Researcher: This site on a phospholipase A2 domain-containing protein from Bacillales mixes greasy helical side chains with polar and charged ones. How does a nanobody cover the first kind without stranding the second?

The target is MGNYGKYCGKGNKGGTAIDDLDRACKAHDACFLGMFNVSEKNKKCNIAFVSKLLPIVQKTSITSYKGIYARGALKIFSKNT

The starting nanobody is EVQLQASGGGLVQPGGSLRLSCAASGITLSSYIMSWYRQAPGKQREVVATIFTSGGTTYQDSVEGRFTISRDMAKNTVYLQMNSLKPEDTAVYFCNALNTDSDSGNYWGQGTQVTVSS

The predicted pose of the binder on its target:
Amino acid sequence: MGNYGKYCGKGNKGGTAIDDLDRACKAHDACFLGMFNVSEKNKKCNIAFVSKLLPIVQKTSITSYKGIYARGALKIFSKNT
Amino acid sequence: EVQLQASGGGLVQPGGSLRLSCAASGITLSSYIMSWYRQAPGKQREVVATIFTSGGTTYQDSVEGRFTISRDMAKNTVYLQMNSLKPEDTAVYFCNALNTDSDSGNYWGQGTQVTVSS
């Protein structure tokens, strides 16, 4: 997948997240800190992330870059929950 | 033809319990993210509980510990057990099925009214 905003995708840019999708990505990036079990950490972090993606998917167009990105992220990360 | 049939709403006193059911046809639950949403008068529809294809669950903060989402794969049905009901839980509740592999796999059931009042 490509990039979106400051925190979605490779190479986080730092600074203020641009919207709710970018904030969800920022929180997902940060979630991996402090977890003991890597496999359990991945599942917990992904559940939290995709739960934030659900309302974004429901309110965005399937033709907008934001909507396409959110749906792609949901597809990828919902598989490891 | 995909259909999601929500039922189980009603009038209940504060502290009471209800169990909502969402019977699905035309889809297999294992392929869909299943959610309950609710909409109170004058408010936006909001996600309340979700069960992912993996079986993982998540809840809105205001209902965590009180509500439980579950599914019965043999009956192709999703449930929402609602305990310790409060007046602020009053809303129309909708079930949603979302297929992450298809742009057209987003289905909504008819709402069922839940009213919590003394």

Modeller: Nothing here is measured; every structure and outcome comes from prediction. Numbering runs sequentially along each chain, not by an antibody scheme. Initially, the binder's CDR2 meets target Val50, Ser51, Leu54 and Thr81, while its CDR3 reaches target Gln58, Ile62, Leu74 and Lys75.

Researcher: The first round is T50L, in CDR2. True or false: it would impair recognition?

Modeller: True, predicted recognition falls sharply. Binder Thr50 rests against target Leu54, but with leucine there is no reliable pose. The longer side chain may not fit, however greasy its neighbour. The starting design remains the incumbent.

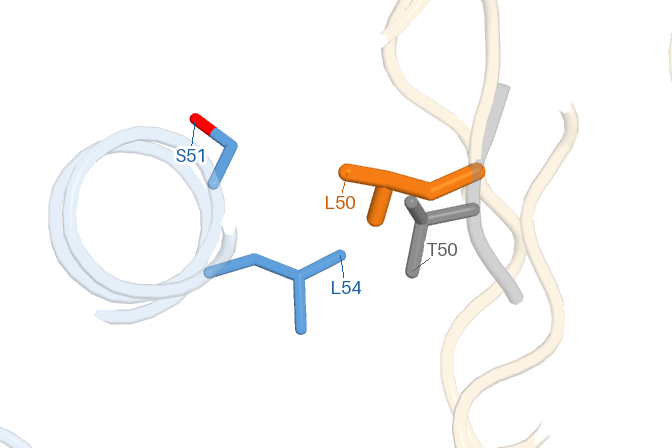
T50L near target Ser51 and Leu54, with the old side chain gray, the new one orange and target residues blue. The close-ups each come from a single predicted structure, whose polar contacts are dashed; the text counts only contacts that most of the models share.

Researcher: Does I33L in CDR1, with F52Y in CDR2, damage the interface?

Modeller: Yes, binding is predicted to suffer. In the incumbent, Ile33 touches target Leu74, and Phe52 covers target Val50 and Leu54. The variant's placement is uncertain, and either swap could be responsible. Both are dropped.

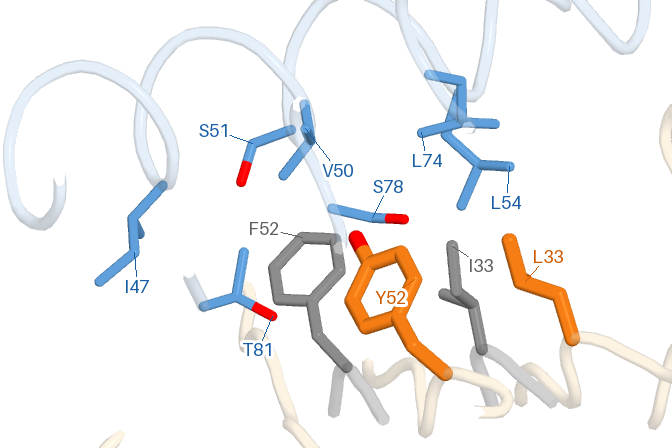
I33L and F52Y near target Val50, Leu54 and Leu74.

Researcher: How does T53Y in CDR2, with N106L in CDR3, alter the interaction?

Modeller: The predicted interaction is greatly diminished, with no dependable pose, so neither stays. Binder Thr53 has no lasting contact, whereas binder Asn106 hydrogen-bonds to target Gln58. Leucine's side chain cannot make that bond, though tyrosine's bulk could also matter.

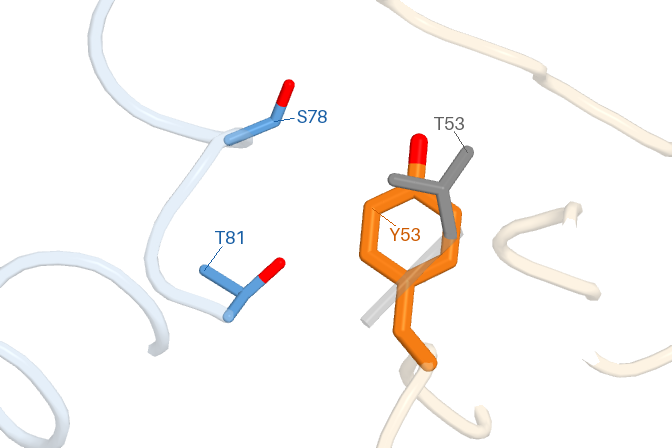
T53Y near target Ser78 and Thr81.

Researcher: Where does L98I with T100I, both in CDR3, stand against the incumbent?

Modeller: Level in predicted binding, so the incumbent stays. Either side chain at binder position 98 only grazes the target around Leu54. Binder Thr100 lies against target Leu74 and Lys75, whereas isoleucine just brushes Lys75, Ser78 and Lys79. A new salt bridge from binder Asp103 to target Lys75 may compensate.

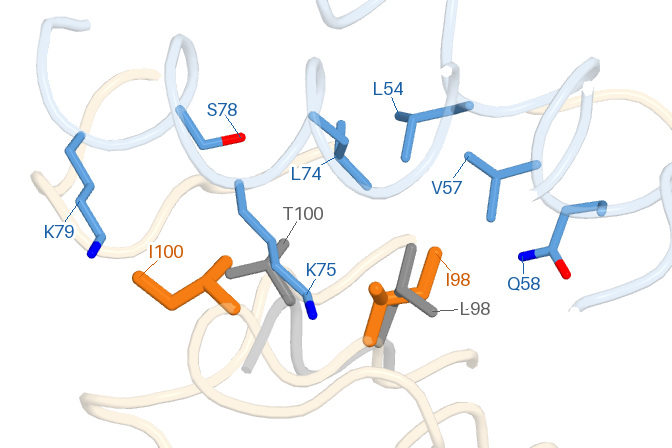
L98I and T100I near target Leu54, Leu74 and Lys75.

Researcher: Say what T100I does alongside its CDR3 neighbour D101S.

Modeller: Nothing notable; the modelled interaction holds, and neither is kept. Binder Ile100 leans on target Arg71 and Lys75, with a backbone hydrogen bond to Arg71. Binder position 101 trades a faint contact with target Lys75 for one with Ile62. The binder's Phe52 gains target Leu74, but its Ser54 loses a bond to target Thr81 and its Thr58 leaves target Ser51. Gains and losses seem to cancel.

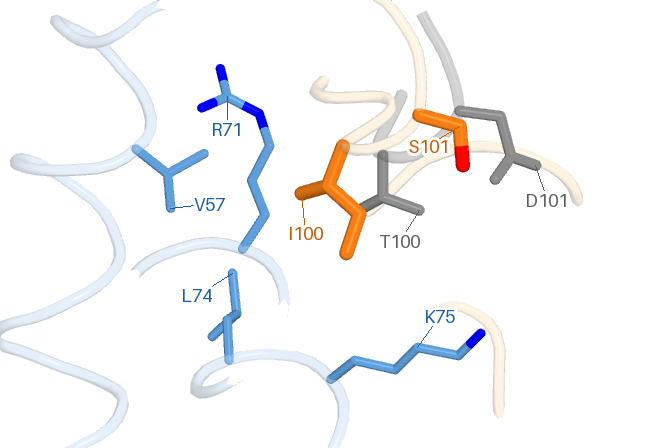
T100I and D101S near target Arg71, Leu74 and Lys75, with the old binder laid onto the new pose.

Researcher: What does G56S in CDR2, with D103S in CDR3, do to affinity?

Modeller: It raises predicted affinity, making this the new incumbent. Binder Gly56 has no stable contact, but serine nestles against target Ile47 and Thr81 and hydrogen-bonds to the Thr81 backbone. Binder position 103 largely withdraws from target Ile62. The new bond is a plausible cause, although removing a charge beside an isoleucine might also help.

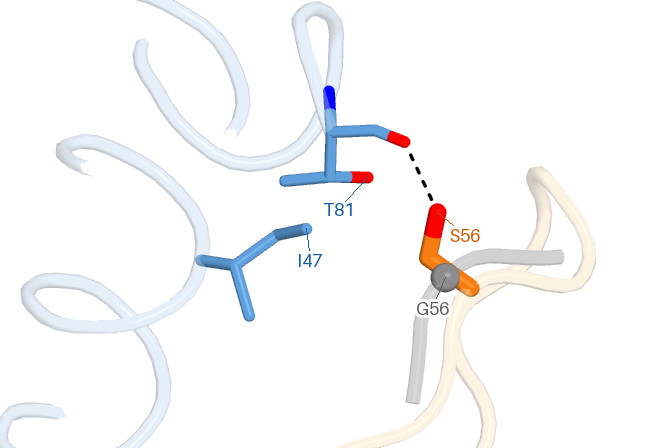
G56S near target Ile47 and Thr81.

Researcher: True or false: T57Y in CDR2, with L98T, would impair recognition?

Modeller: True, predicted recognition declines, and both are discarded. Binder Tyr57 only skims target Ile47, as threonine does. Binder Thr98 settles onto target Leu54, and the binder gains contacts with target Pro55 and Thr81. But its Asn96 loses a hydrogen bond to target Gln58 and its Thr100 leaves target Lys75, which may cost more.

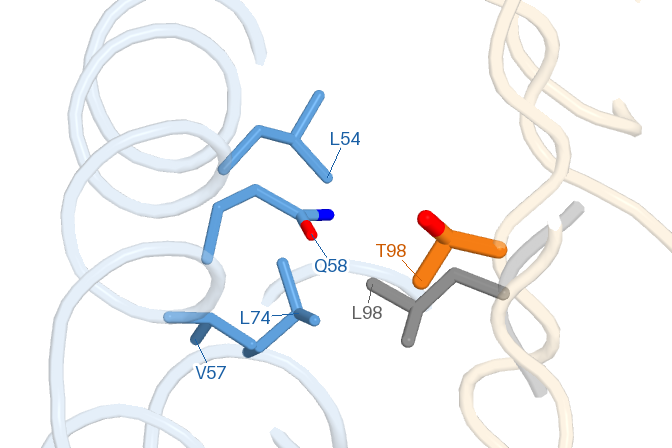
L98T near target Leu54, Val57, Gln58 and Leu74.

Researcher: Does S56N with N106T damage the interface?

Modeller: No, predicted binding holds, and the incumbent stands. Binder Asn56 packs less on target Thr81 but retains serine's bond to its backbone and the contact with target Ile47. Binder Thr106 still bonds to target Gln58. These small polar residues apparently do the same jobs.

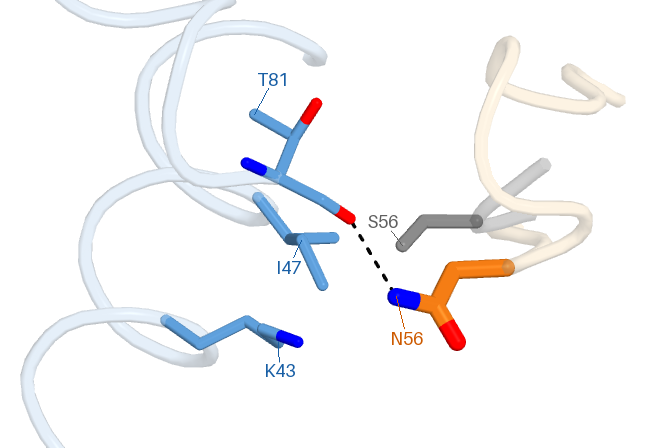
S56N near target Lys43, Ile47 and Thr81.

Researcher: How does T50V with F52Q alter the interaction?

Modeller: It is predicted to be much weaker, with no trustworthy pose, so both go. Valine removes binder Thr50's hydroxyl beside target Leu54, and glutamine puts a polar amide where a ring covers target Val50 and Leu54. I suspect the lost ring, but cannot separate the two.

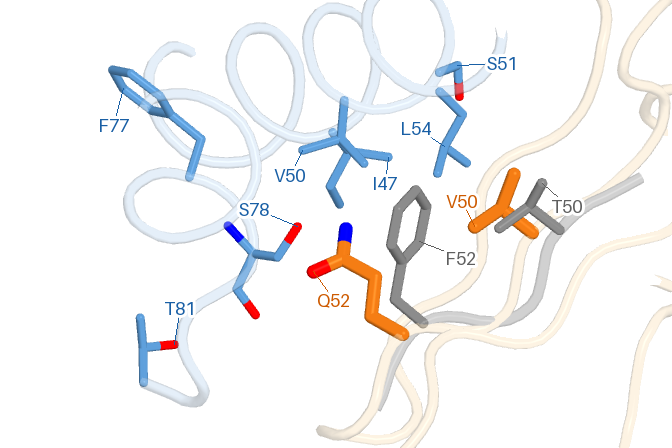
T50V and F52Q near target Val50, Ser51 and Leu54.

Researcher: Where does F52M with N106L stand?

Modeller: Far behind the incumbent in predicted binding, so neither is retained. Binder Met52 keeps target Val50 but loses Leu54. Binder Leu106 finds no steady partner, and target Gln58 loses its bonds to both binder positions 96 and 106. Hydrophobic character alone seems insufficient for this pair.

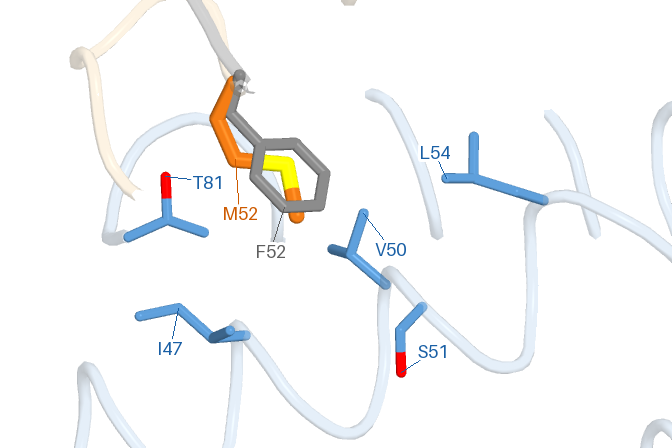
F52M near target Val50 and Leu54.

Researcher: Say what T58H, in CDR2, does to the interaction.

Modeller: It tightens the modelled interaction and joins the incumbent. Binder Thr58 simply rests on target Ser51. Histidine also hydrogen-bonds to it and reaches target Ile47, while binder Phe52 gains target Thr81. A ring bearing polar nitrogens probably suits this spot, where a hydroxyl adjoins a hydrocarbon side chain.

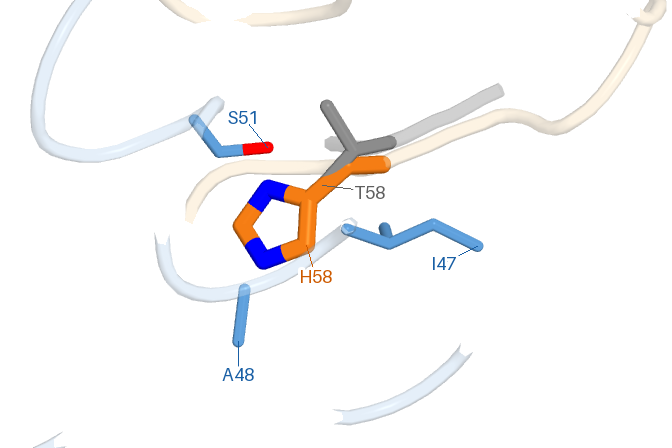
T58H near target Ile47, Ala48 and Ser51.

Researcher: What does F52Y alone do to affinity?

Modeller: Predicted affinity is essentially unchanged, so phenylalanine stays. In the incumbent it touches target Ile47, Val50 and Thr81. Tyrosine keeps Val50 and hydrogen-bonds to target Ser51, backbone included, seemingly trading packing for polar bonds. That tolerance casts suspicion on I33L in the earlier pair, though the surrounding binder has since changed.

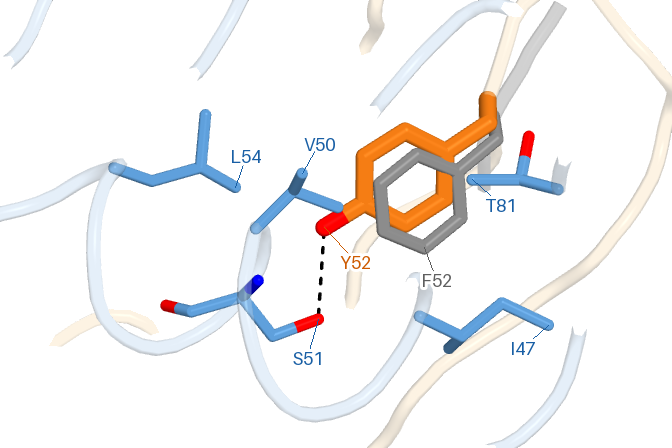
F52Y near target Ile47, Val50, Ser51 and Thr81.

Researcher: True or false: F52L, with N96L in CDR3, would impair recognition?

Modeller: True, severely in the prediction, and no convincing pose emerges. The binder gives up both its ring against target Val50 and an amide that bonds to target Gln58. Either loss could matter, and both swaps are set aside.

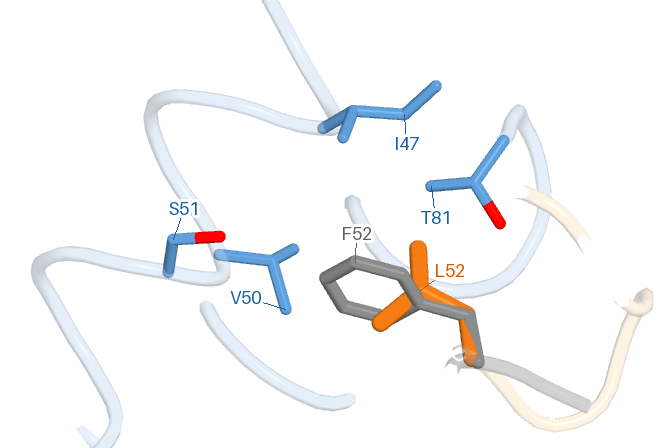
F52L near target Ile47, Val50 and Thr81.

Researcher: Does S54K in CDR2, with T100V, damage the interface?

Modeller: No, predicted binding benefits, and both enter the incumbent. Binder Ser54 bonds to the backbone of target Thr81; lysine lies along target Asn80 and Thr81, and binder positions 54 and 56 now both bond backbone to backbone with Thr81. Binder Val100 keeps threonine's contacts with target Leu74 and Lys75, and binder Asp101 gains a salt bridge to Lys75. Neither swap can take sole credit.

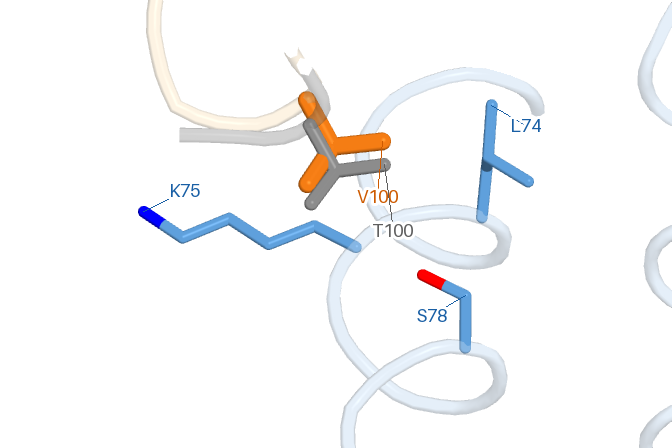
T100V near target Leu74, Lys75 and Ser78.

Researcher: How does F52N alter the interaction?

Modeller: The computed interaction is greatly diminished, so the incumbent stays. Binder Phe52 covers target Val50 and Thr81; asparagine offers only a hydrogen bond to Thr81. Despite new contacts with target Ala48, Ser51 and Pro55, binder Lys54 loses its hold on target Asn80 and Thr81. The ring probably supports the loop as well as covering hydrophobic surface.

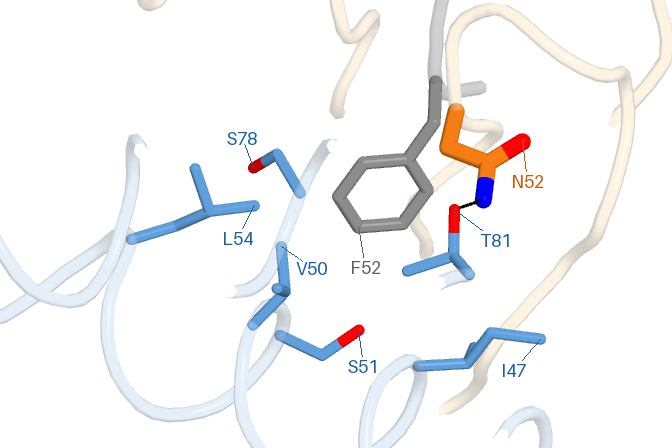
F52N near target Val50, Ser51 and Thr81.

Researcher: Where does S56F with T57L stand?

Modeller: Level in predicted binding, and neither is adopted. Binder Phe56 adds target Lys43 and keeps the backbone-to-backbone bond with target Thr81, but lacks serine's additional hydrogen bond, perhaps an even exchange. Binder Leu57, like threonine, hardly reaches target Ile47.

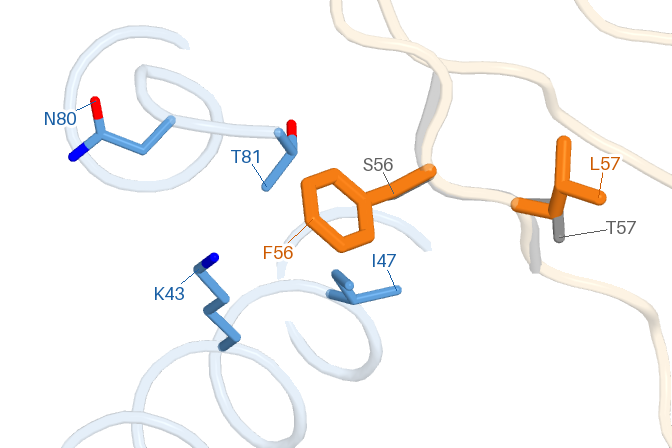
S56F and T57L near target Lys43, Ile47 and Thr81.

Researcher: Which design is best overall?

Modeller: The one carrying S54K, G56S, T58H, T100V and D103S. It has a confidently modelled interface and is predicted to bind far better than the start.

Its sequence is EVQLQASGGGLVQPGGSLRLSCAASGITLSSYIMSWYRQAPGKQREVVATIFTKGSTHYQDSVEGRFTISRDMAKNTVYLQMNSLKPEDTAVYFCNALNVDSSSGNYWGQGTQVTVSS

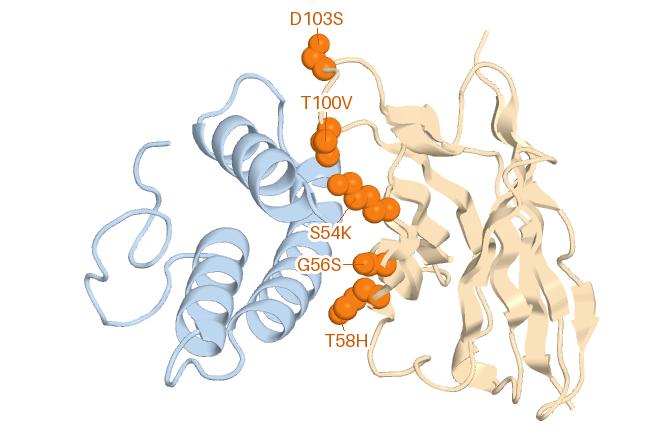
The final complex, with the target pale blue, the binder pale orange and side chains that differ from the start as orange spheres.

Researcher: What does this target want from a binder?

Modeller: The predictions favor an aromatic ring at binder position 52 against target Val50, threonine at 50 beside target Leu54, and histidine at 58 bridging target Ile47 and Ser51. They favor CDR2 backbone bonds to target Thr81, seen with lysine at 54 and serine at 56, though 56 tolerates other sizes. In CDR3, the favored design has small polar residues at 96 and 106 bonding to target Gln58, valine at 100 against target Leu74 and Lys75, and aspartate at 101 pairing with that lysine.

They argue against leucine at binder position 50 and against losing the ring at 52. Less certainly, since those swaps come in pairs, they discourage replacing the binder's hydrogen-bond partners for target Gln58 with leucine.